# Reading the interface of a minibinder and a PilZ protein

The surface covered by this binder is a patch of strands and loops on a PilZ domain-containing protein from Novosphingobium. It offers hydrophobic side chains, exposed backbone and charges of both signs.

Target sequence: MTTKSPQDIYELAAQEDRSAIRQRISIPAGFRASGTKGFQTAVRDLSLSGFSATAISRIPPRTMCWLTLPEMEALPARVIWWEDGLVGCAFEQLLNPTVLETVLARWRSQGSAPGN

The starting minibinder, 77 residues long: NPEPPLTLPELLDAARRDPRARPQERALRRSLRRVARSGLSRAEKRERRRRLVRNYIELLYVNGFHRLARRAVGLAR

Structure prediction before any mutation:
Amino acid sequence: MTTKSPQDIYELAAQEDRSAIRQRISIPAGFRASGTKGFQTAVRDLSLSGFSATAISRIPPRTMCWLTLPEMEALPARVIWWEDGLVGCAFEQLLNPTVLETVLARWRSQGSAPGN
Amino acid sequence: NPEPPLTLPELLDAARRDPRARPQERALRRSLRRVARSGLSRAEKRERRRRLVRNYIELLYVNGFHRLARRAVGLAR
Repeated sequence: MTTKSPQDIYELAAQEDRSAIRQRISIPAGFRASGTKGFQTAVRDLSLSGFSATAISRIPPRTMCWLTLPEMEALPARVIWWEDGLVGCAFEQLLNPTVLETVLARWRSQGSAPGN
Repeated sequence: NPEPPLTLPELLDAARRDPRARPQERALRRSLRRVARSGLSRAEKRERRRRLVRNYIELLYVNGFHRLARRAVGLAR
């Protein structure tokens, strides 16, 4: 079966856009910024190079931090930005792609924010 | 057995009573005040407040405050 018509491509793109708008990941993880005790957070975005996670207190850019994904050792990172209770960080080293894929697959289906 | 939904003041009061939740509750109050005092439009203030509250509820949930978070979910809509 082929879906090469311009209208079909548009419908597929709109479908994926709606899904991205509704669905975000929510991975429970340990997060600690340098000089603090750390806390359990929810990772909202995760990639090879970085992540975003919930943090109600502002954390200055360039702050060293550590993310502990479930069943993994702490991963060193550095804060890039903070906005509206969300912190964005870059890992010191890229994640292993197989590890990233495994984590995303586990949490993509059921790791959404609280609610119905 | 479901409990009635919380208002925002009730959520903050409940969080203030628990020493494990209190620092994040204080941080939320601070951020909400910053939004309220900003020069943003009314619509932008509502959206930023909604995002802050949503993020706070999620943080409560992953830190083990499940009942409190569930009662507050409607505040983030």

Every complex described here was modelled, and every binding outcome was predicted from those models rather than measured.

At the start, the binder's third helix stretched from the target's acidic Glu83 and Asp84, past its Arg44, to its Phe39–Ala42 strand. The second helix rested against target Ile56 and Ser57. Each design added mutations to the incumbent, the best binder so far, and was compared with it.

## The third helix, from acidic turn to strand

Leu52→Ser with Arg77→Ala was a large predicted loss for binding. Binder Leu52 had rested against target Asp84, whereas the terminal Arg77 had no lasting contact. The mutant could not be placed reliably on the target. Losing the leucine's bulk was the likelier cause, though neither mutation was tried alone.

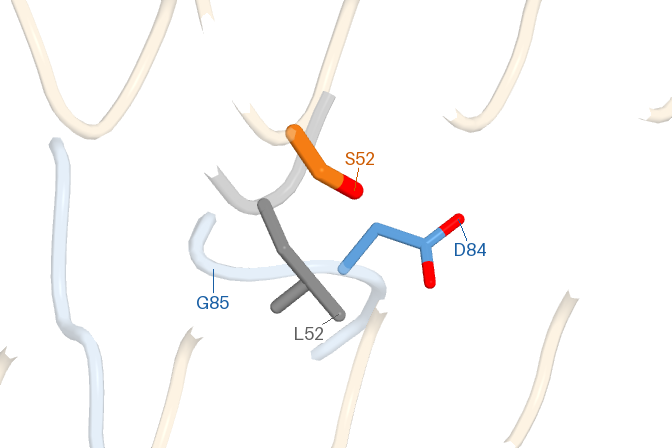
Leu52→Ser beside target Asp84 and Gly85, with the old side chain gray, the new one orange and target residues blue. Each close-up shows one of several predicted models, with close polar atoms joined by dashes; the discussion ignores those that don't recur across predictions.

Here is what Arg48→Asn with Asn63→Phe did: it sharply lowered predicted affinity. Binder Arg48 had formed salt bridges with target Glu83 and Asp84, and binder Asn63 had hydrogen-bonded to the backbone of target Gln40. No convincing complex emerged, perhaps because asparagine lacks the charge for the first role and phenylalanine the polar group for the second.

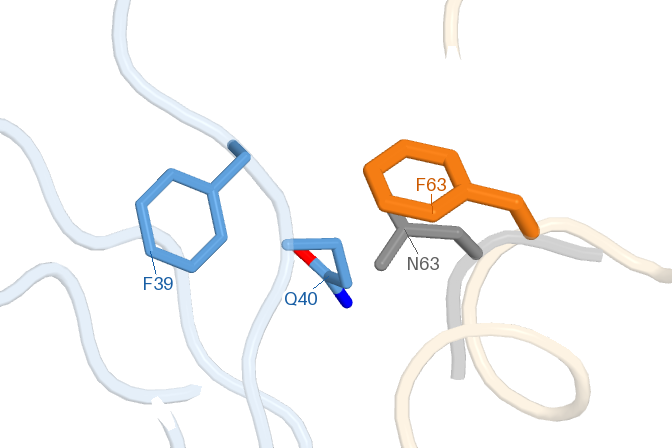
Asn63→Phe, overlaid on the earlier pose, near target Phe39 and Gln40.

In terms of predicted binding, Arg51→Ser with Asn63→Gln was a step backward. The short serine gave up the salt bridge to target Asp84, while glutamine kept the hydrogen bond to the target's Gln40 backbone. That pointed to the missing charge pair, although the longer amide may also have fitted less well.

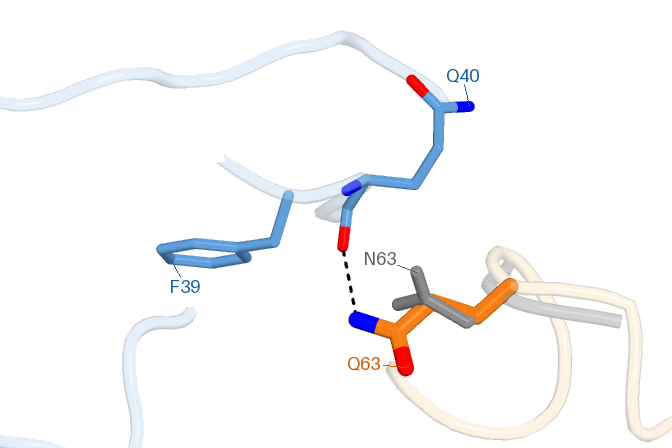
Asn63→Gln beside target Phe39 and Gln40.

With Asn55→Asp and Tyr56→Phe, the binder was predicted to fall far short of the incumbent. Its Asn55 had hydrogen-bonded to target Arg44 and the backbone of target Asp84, and its Tyr56 had leaned on target Ile56. An amide can both donate and accept hydrogen bonds, whereas aspartate only accepts and would bring negative charge near the acidic turn. With no dependable model of the mutant, this remained an inference.

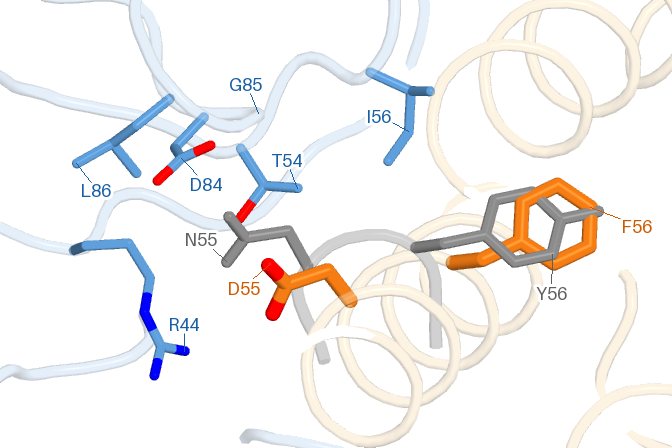
Asn55→Asp and Tyr56→Phe among target Arg44, Thr54, Ile56 and Asp84.

Swapped into the incumbent, Ser31→Ala and Glu58→Phe severely impaired modelled binding. Binder Ser31 had only grazed the target, but Glu58 had paired with target Arg44, hydrogen-bonded to target Ser26 and touched target Ala42. A phenyl ring can make neither polar interaction, which may explain why the design found no clear placement.

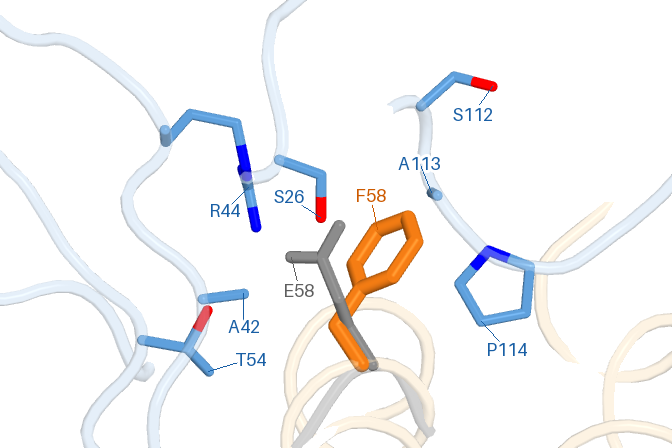
Glu58→Phe, overlaid on the earlier pose, near target Ser26, Ala42 and Arg44.

## Where the second and third helices meet the target

Gln24→Val with Arg54→Gln was a predicted loss for binding. Valine settled against target Ile56, which glutamine had only brushed, and removing binder Arg54 took a positive charge away from target Arg24 and Arg44. Both sound helpful, yet the binder shifted: its Tyr56 gained contacts, while packing against target Ser57, Thr54 and Thr41 was lost. The rearrangement may have outweighed any local benefit.

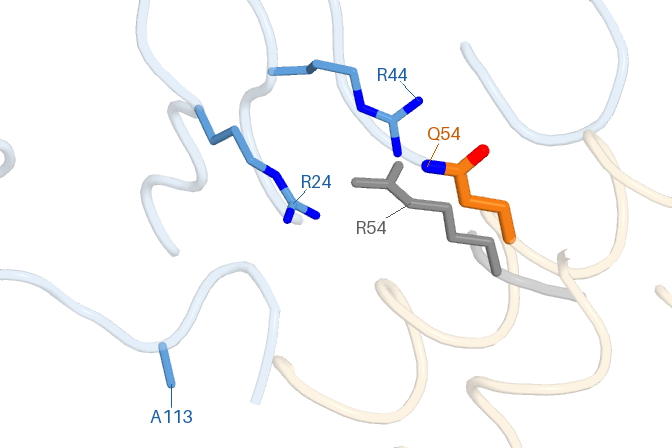
Arg54→Gln near target Arg24 and Arg44.

Arg34→Ile with Arg51→Asn lowered the expected affinity. Binder position 34 made no lasting contact before or after. Asn51 still reached target Asp84, but through a hydrogen bond in place of a salt bridge. Together with the earlier serine, this suggested that the acidic turn prefers a charged partner.

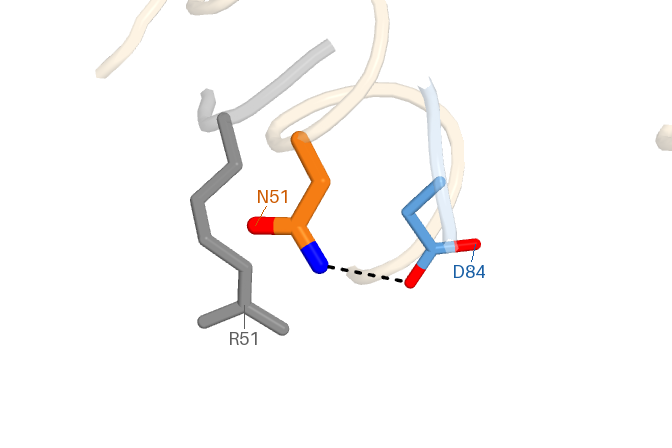
Arg51→Asn beside target Asp84.

For modelled binding, Ile57→Met with Val62→Ser was a long step backward. Binder Val62 had nestled against target Gln40, Thr41 and Ala42. Serine kept only Ala42 of these and added a hydrogen bond to target Ser26, while binder position 57 stayed out of contact. The binder moved, gaining contacts around target Phe39 but losing the salt bridge to target Glu83, so the valine may have helped hold the helix in register.

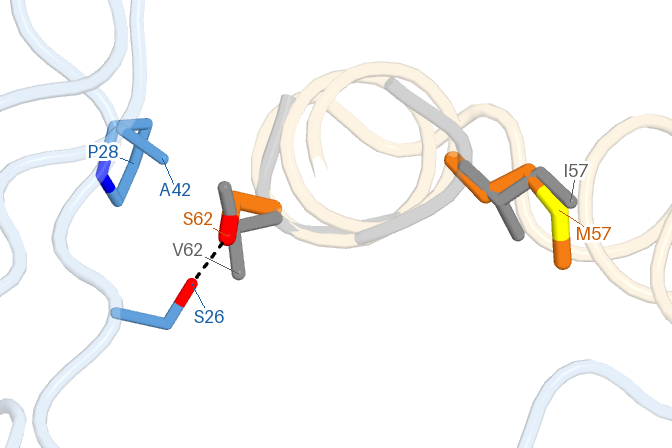
Val62→Ser and Ile57→Met near target Ser26, Pro28 and Ala42, with the old binder overlaid on the new pose.

The binder with Ala27→Phe and Val62→Thr was a far weaker predicted hit than the incumbent. Its small Ala27 had fitted against target Ile56 and Ser57, where a ring might be crowded. Threonine resembles valine in shape but would put a hydroxyl into the packing against the target strand. No trustworthy complex was available to separate these possibilities.

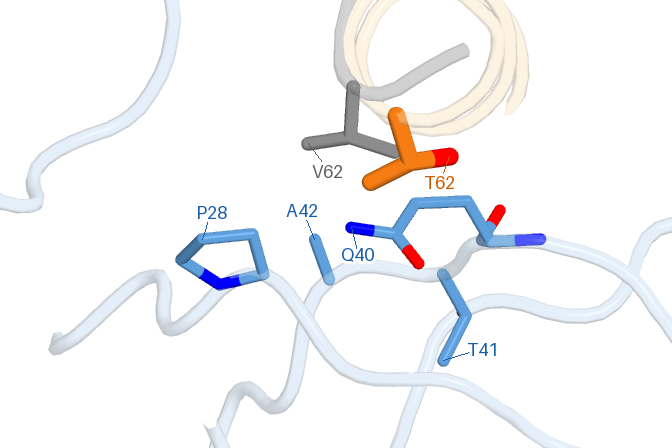
Val62→Thr, overlaid on the earlier pose, near target Gln40, Thr41 and Ala42.

Carrying Val35→Ile and Ile57→Ala, the binder was predicted to outperform the incumbent. Neither position touched the target steadily before or after, so direct contacts did not explain the gain. A change in how the binder's own helices packed was one possibility. This design became the incumbent, and both mutations were carried forward.

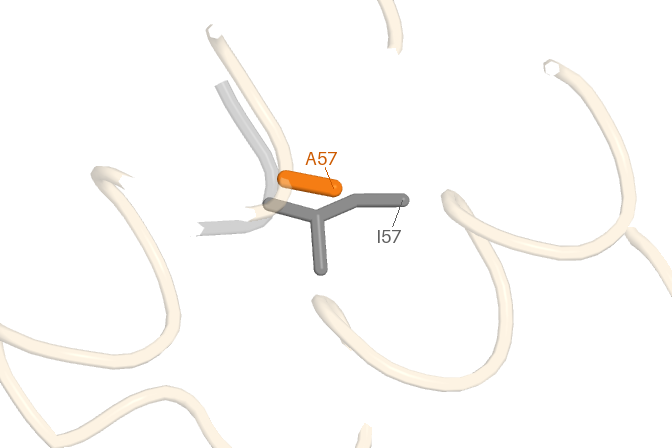
Ile57→Ala, with no target residue near enough to be drawn.

## The middle of the interface and its surroundings

Introduced into the new incumbent, Arg34→Glu and Leu59→Ile greatly impaired predicted binding. Binder Arg34 had sat near the like-charged target Arg58, but glutamate formed no salt bridge in its place. Binder Leu59 had lain across target Phe39, Thr41, Thr54 and Ile56. Isoleucine lost Thr41, and the binder shifted. Branching closer to the backbone may have suited this surface poorly.

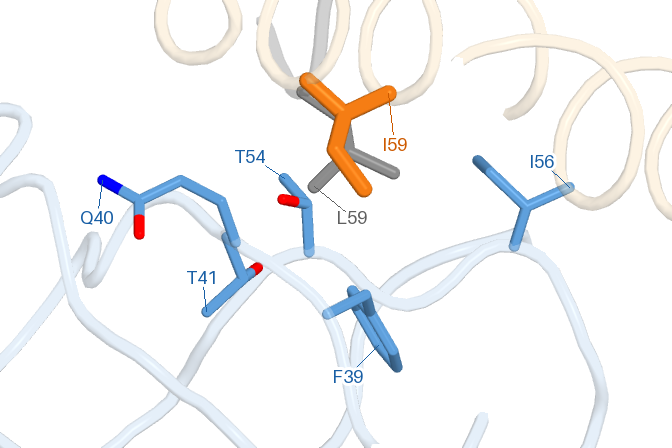
Leu59→Ile among target Phe39, Thr41, Thr54 and Ile56, with the old binder overlaid on the new pose.

Leu52→Lys with Tyr61→Glu was a heavy loss for computed binding. In the incumbent, Leu52 touched target Ile56 and Asp84, and Tyr61 touched target Pro114. The mutant had no reliable bound arrangement. Although lysine might seem a natural partner for Asp84, this result and the earlier serine were both consistent with a need for hydrophobic bulk at binder position 52.

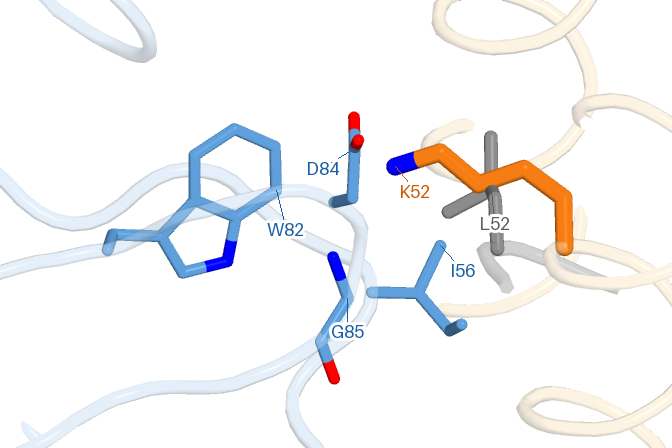
Leu52→Lys near target Ile56, Trp82 and Asp84.

The effect of Glu58→Asp with Tyr61→Leu was to lower predicted affinity. Aspartate kept the salt bridge to target Arg44 but, being a methylene shorter, lost the hydrogen bond to target Ser26 and the packing against target Ala42 and Thr54. Leucine no longer reached target Pro114. New contacts with target Leu86 and Pro28 apparently did not compensate.

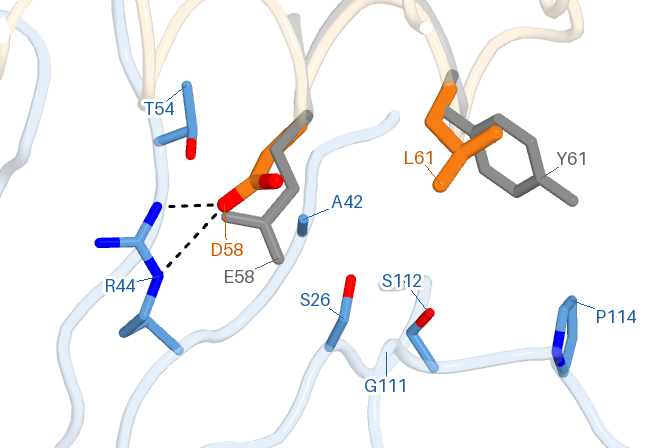
Glu58→Asp and Tyr61→Leu near target Ser26, Arg44 and Pro114.

The binder with Asp13→Glu and Pro19→Arg was a stronger predicted hit than the incumbent. These positions, in the first and second helices, had no lasting target contacts in either form, leaving the gain unexplained at the interface. Glutamate and arginine generally favor helices more than aspartate and proline do, so the fold may have been steadied. Both mutations were kept, making this the incumbent.

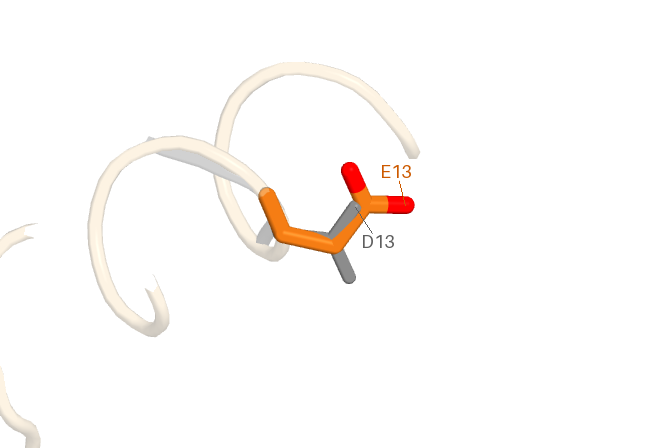
Asp13→Glu, with the old binder overlaid on the new pose and no target residue near enough to be drawn.

## Around the target's Asp84, Ile56 and Gln40

In predicted binding, Arg48→Lys with Asn63→Leu was a step back from that incumbent. Lysine preserved the salt bridges to target Glu83 and Asp84. Leucine touched target Gln40 but could not hydrogen-bond to its backbone, and some packing against target Phe39, Ile56 and Ser57 disappeared elsewhere. The missing hydrogen bond was a plausible cause, though lysine could not be cleared.

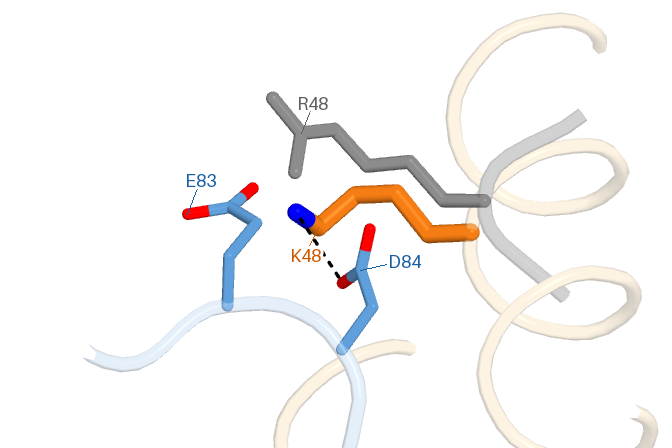
Arg48→Lys beside target Glu83 and Asp84.

Assessed with Thr7→Ser and Leu28→Phe, the binder underperformed the incumbent in the predictions. Its loop position 7 stayed out of contact, and phenylalanine met target Ile56 as leucine had. Elsewhere, binder Val62 gained packing against target Gln40, but binder Leu52 lost it against target Ile56 and binder Arg51 against target Asp84. The larger ring may have nudged the neighboring helix.

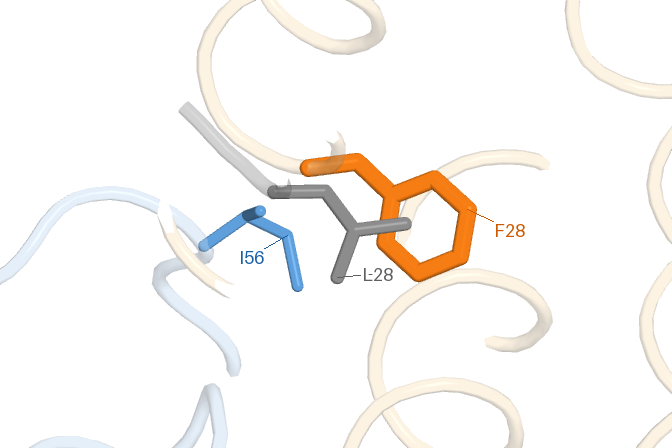
Leu28→Phe beside target Ile56.

Placed in the incumbent, Val62→Arg and Val73→Leu badly impaired expected binding. Arginine hydrogen-bonded to target Ser26 and lay along target Pro28, Gln40 and Thr41, but gave up the valine's backbone hydrogen bond to Gln40 and its packing against target Ala42. Binder Leu73, in the fourth helix, newly reached target Tyr10, Ala13 and Ala14, and binder Tyr61 also engaged that region. The added contacts may have been worth less than the close fit of a small side chain at position 62.

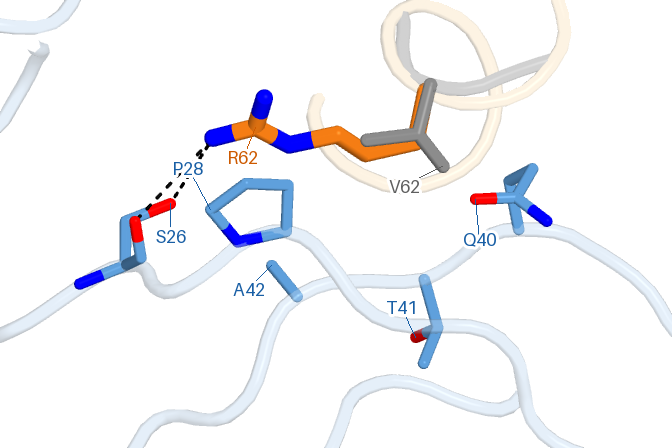
Val62→Arg near target Ser26, Pro28, Gln40 and Ala42, with the old binder overlaid on the new pose.

## The interface as a whole

The best design combined Asp13→Glu, Pro19→Arg, Val35→Ile and Ile57→Ala, and was predicted to bind far better than the starting binder.

Its sequence: NPEPPLTLPELLEAARRDRRARPQERALRRSLRRIARSGLSRAEKRERRRRLVRNYAELLYVNGFHRLARRAVGLAR

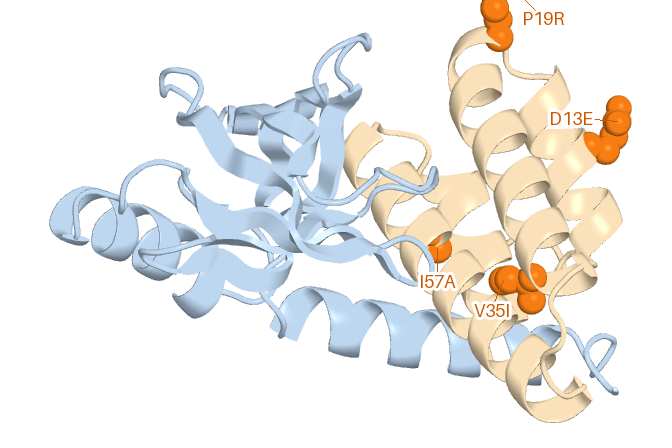
The final complex, with the target pale blue, the binder pale orange and side chains that differ from the start as orange spheres.

Because mutations came in pairs, the preference at any single position remained an inference. The predictions favored a binder whose third helix carried the interface. At one end, positively charged Arg48 and Arg51 faced the target's acidic turn, beside a hydrophobic Leu52. In the middle, the neutral amide of Asn55 and the long acidic side chain of Glu58 met target Arg44, with the glutamate also reaching target Ser26. At the other end, Leu59 and a compact, nonpolar Val62 covered the target strand, while the short amide of Asn63 bonded to its backbone. Around target Ile56, the favored binder kept a small Ala27, an aliphatic Leu28 and the aromatic Tyr56.

The predictions disfavored designs that neutralized the salt bridges, put polar groups at hydrophobic positions or altered the shape of snugly fitting side chains, even conservatively. Designs that relieved apparent charge repulsion also fell behind. What the predictions favored was leaving the contact face intact and adjusting helical positions that did not touch the target.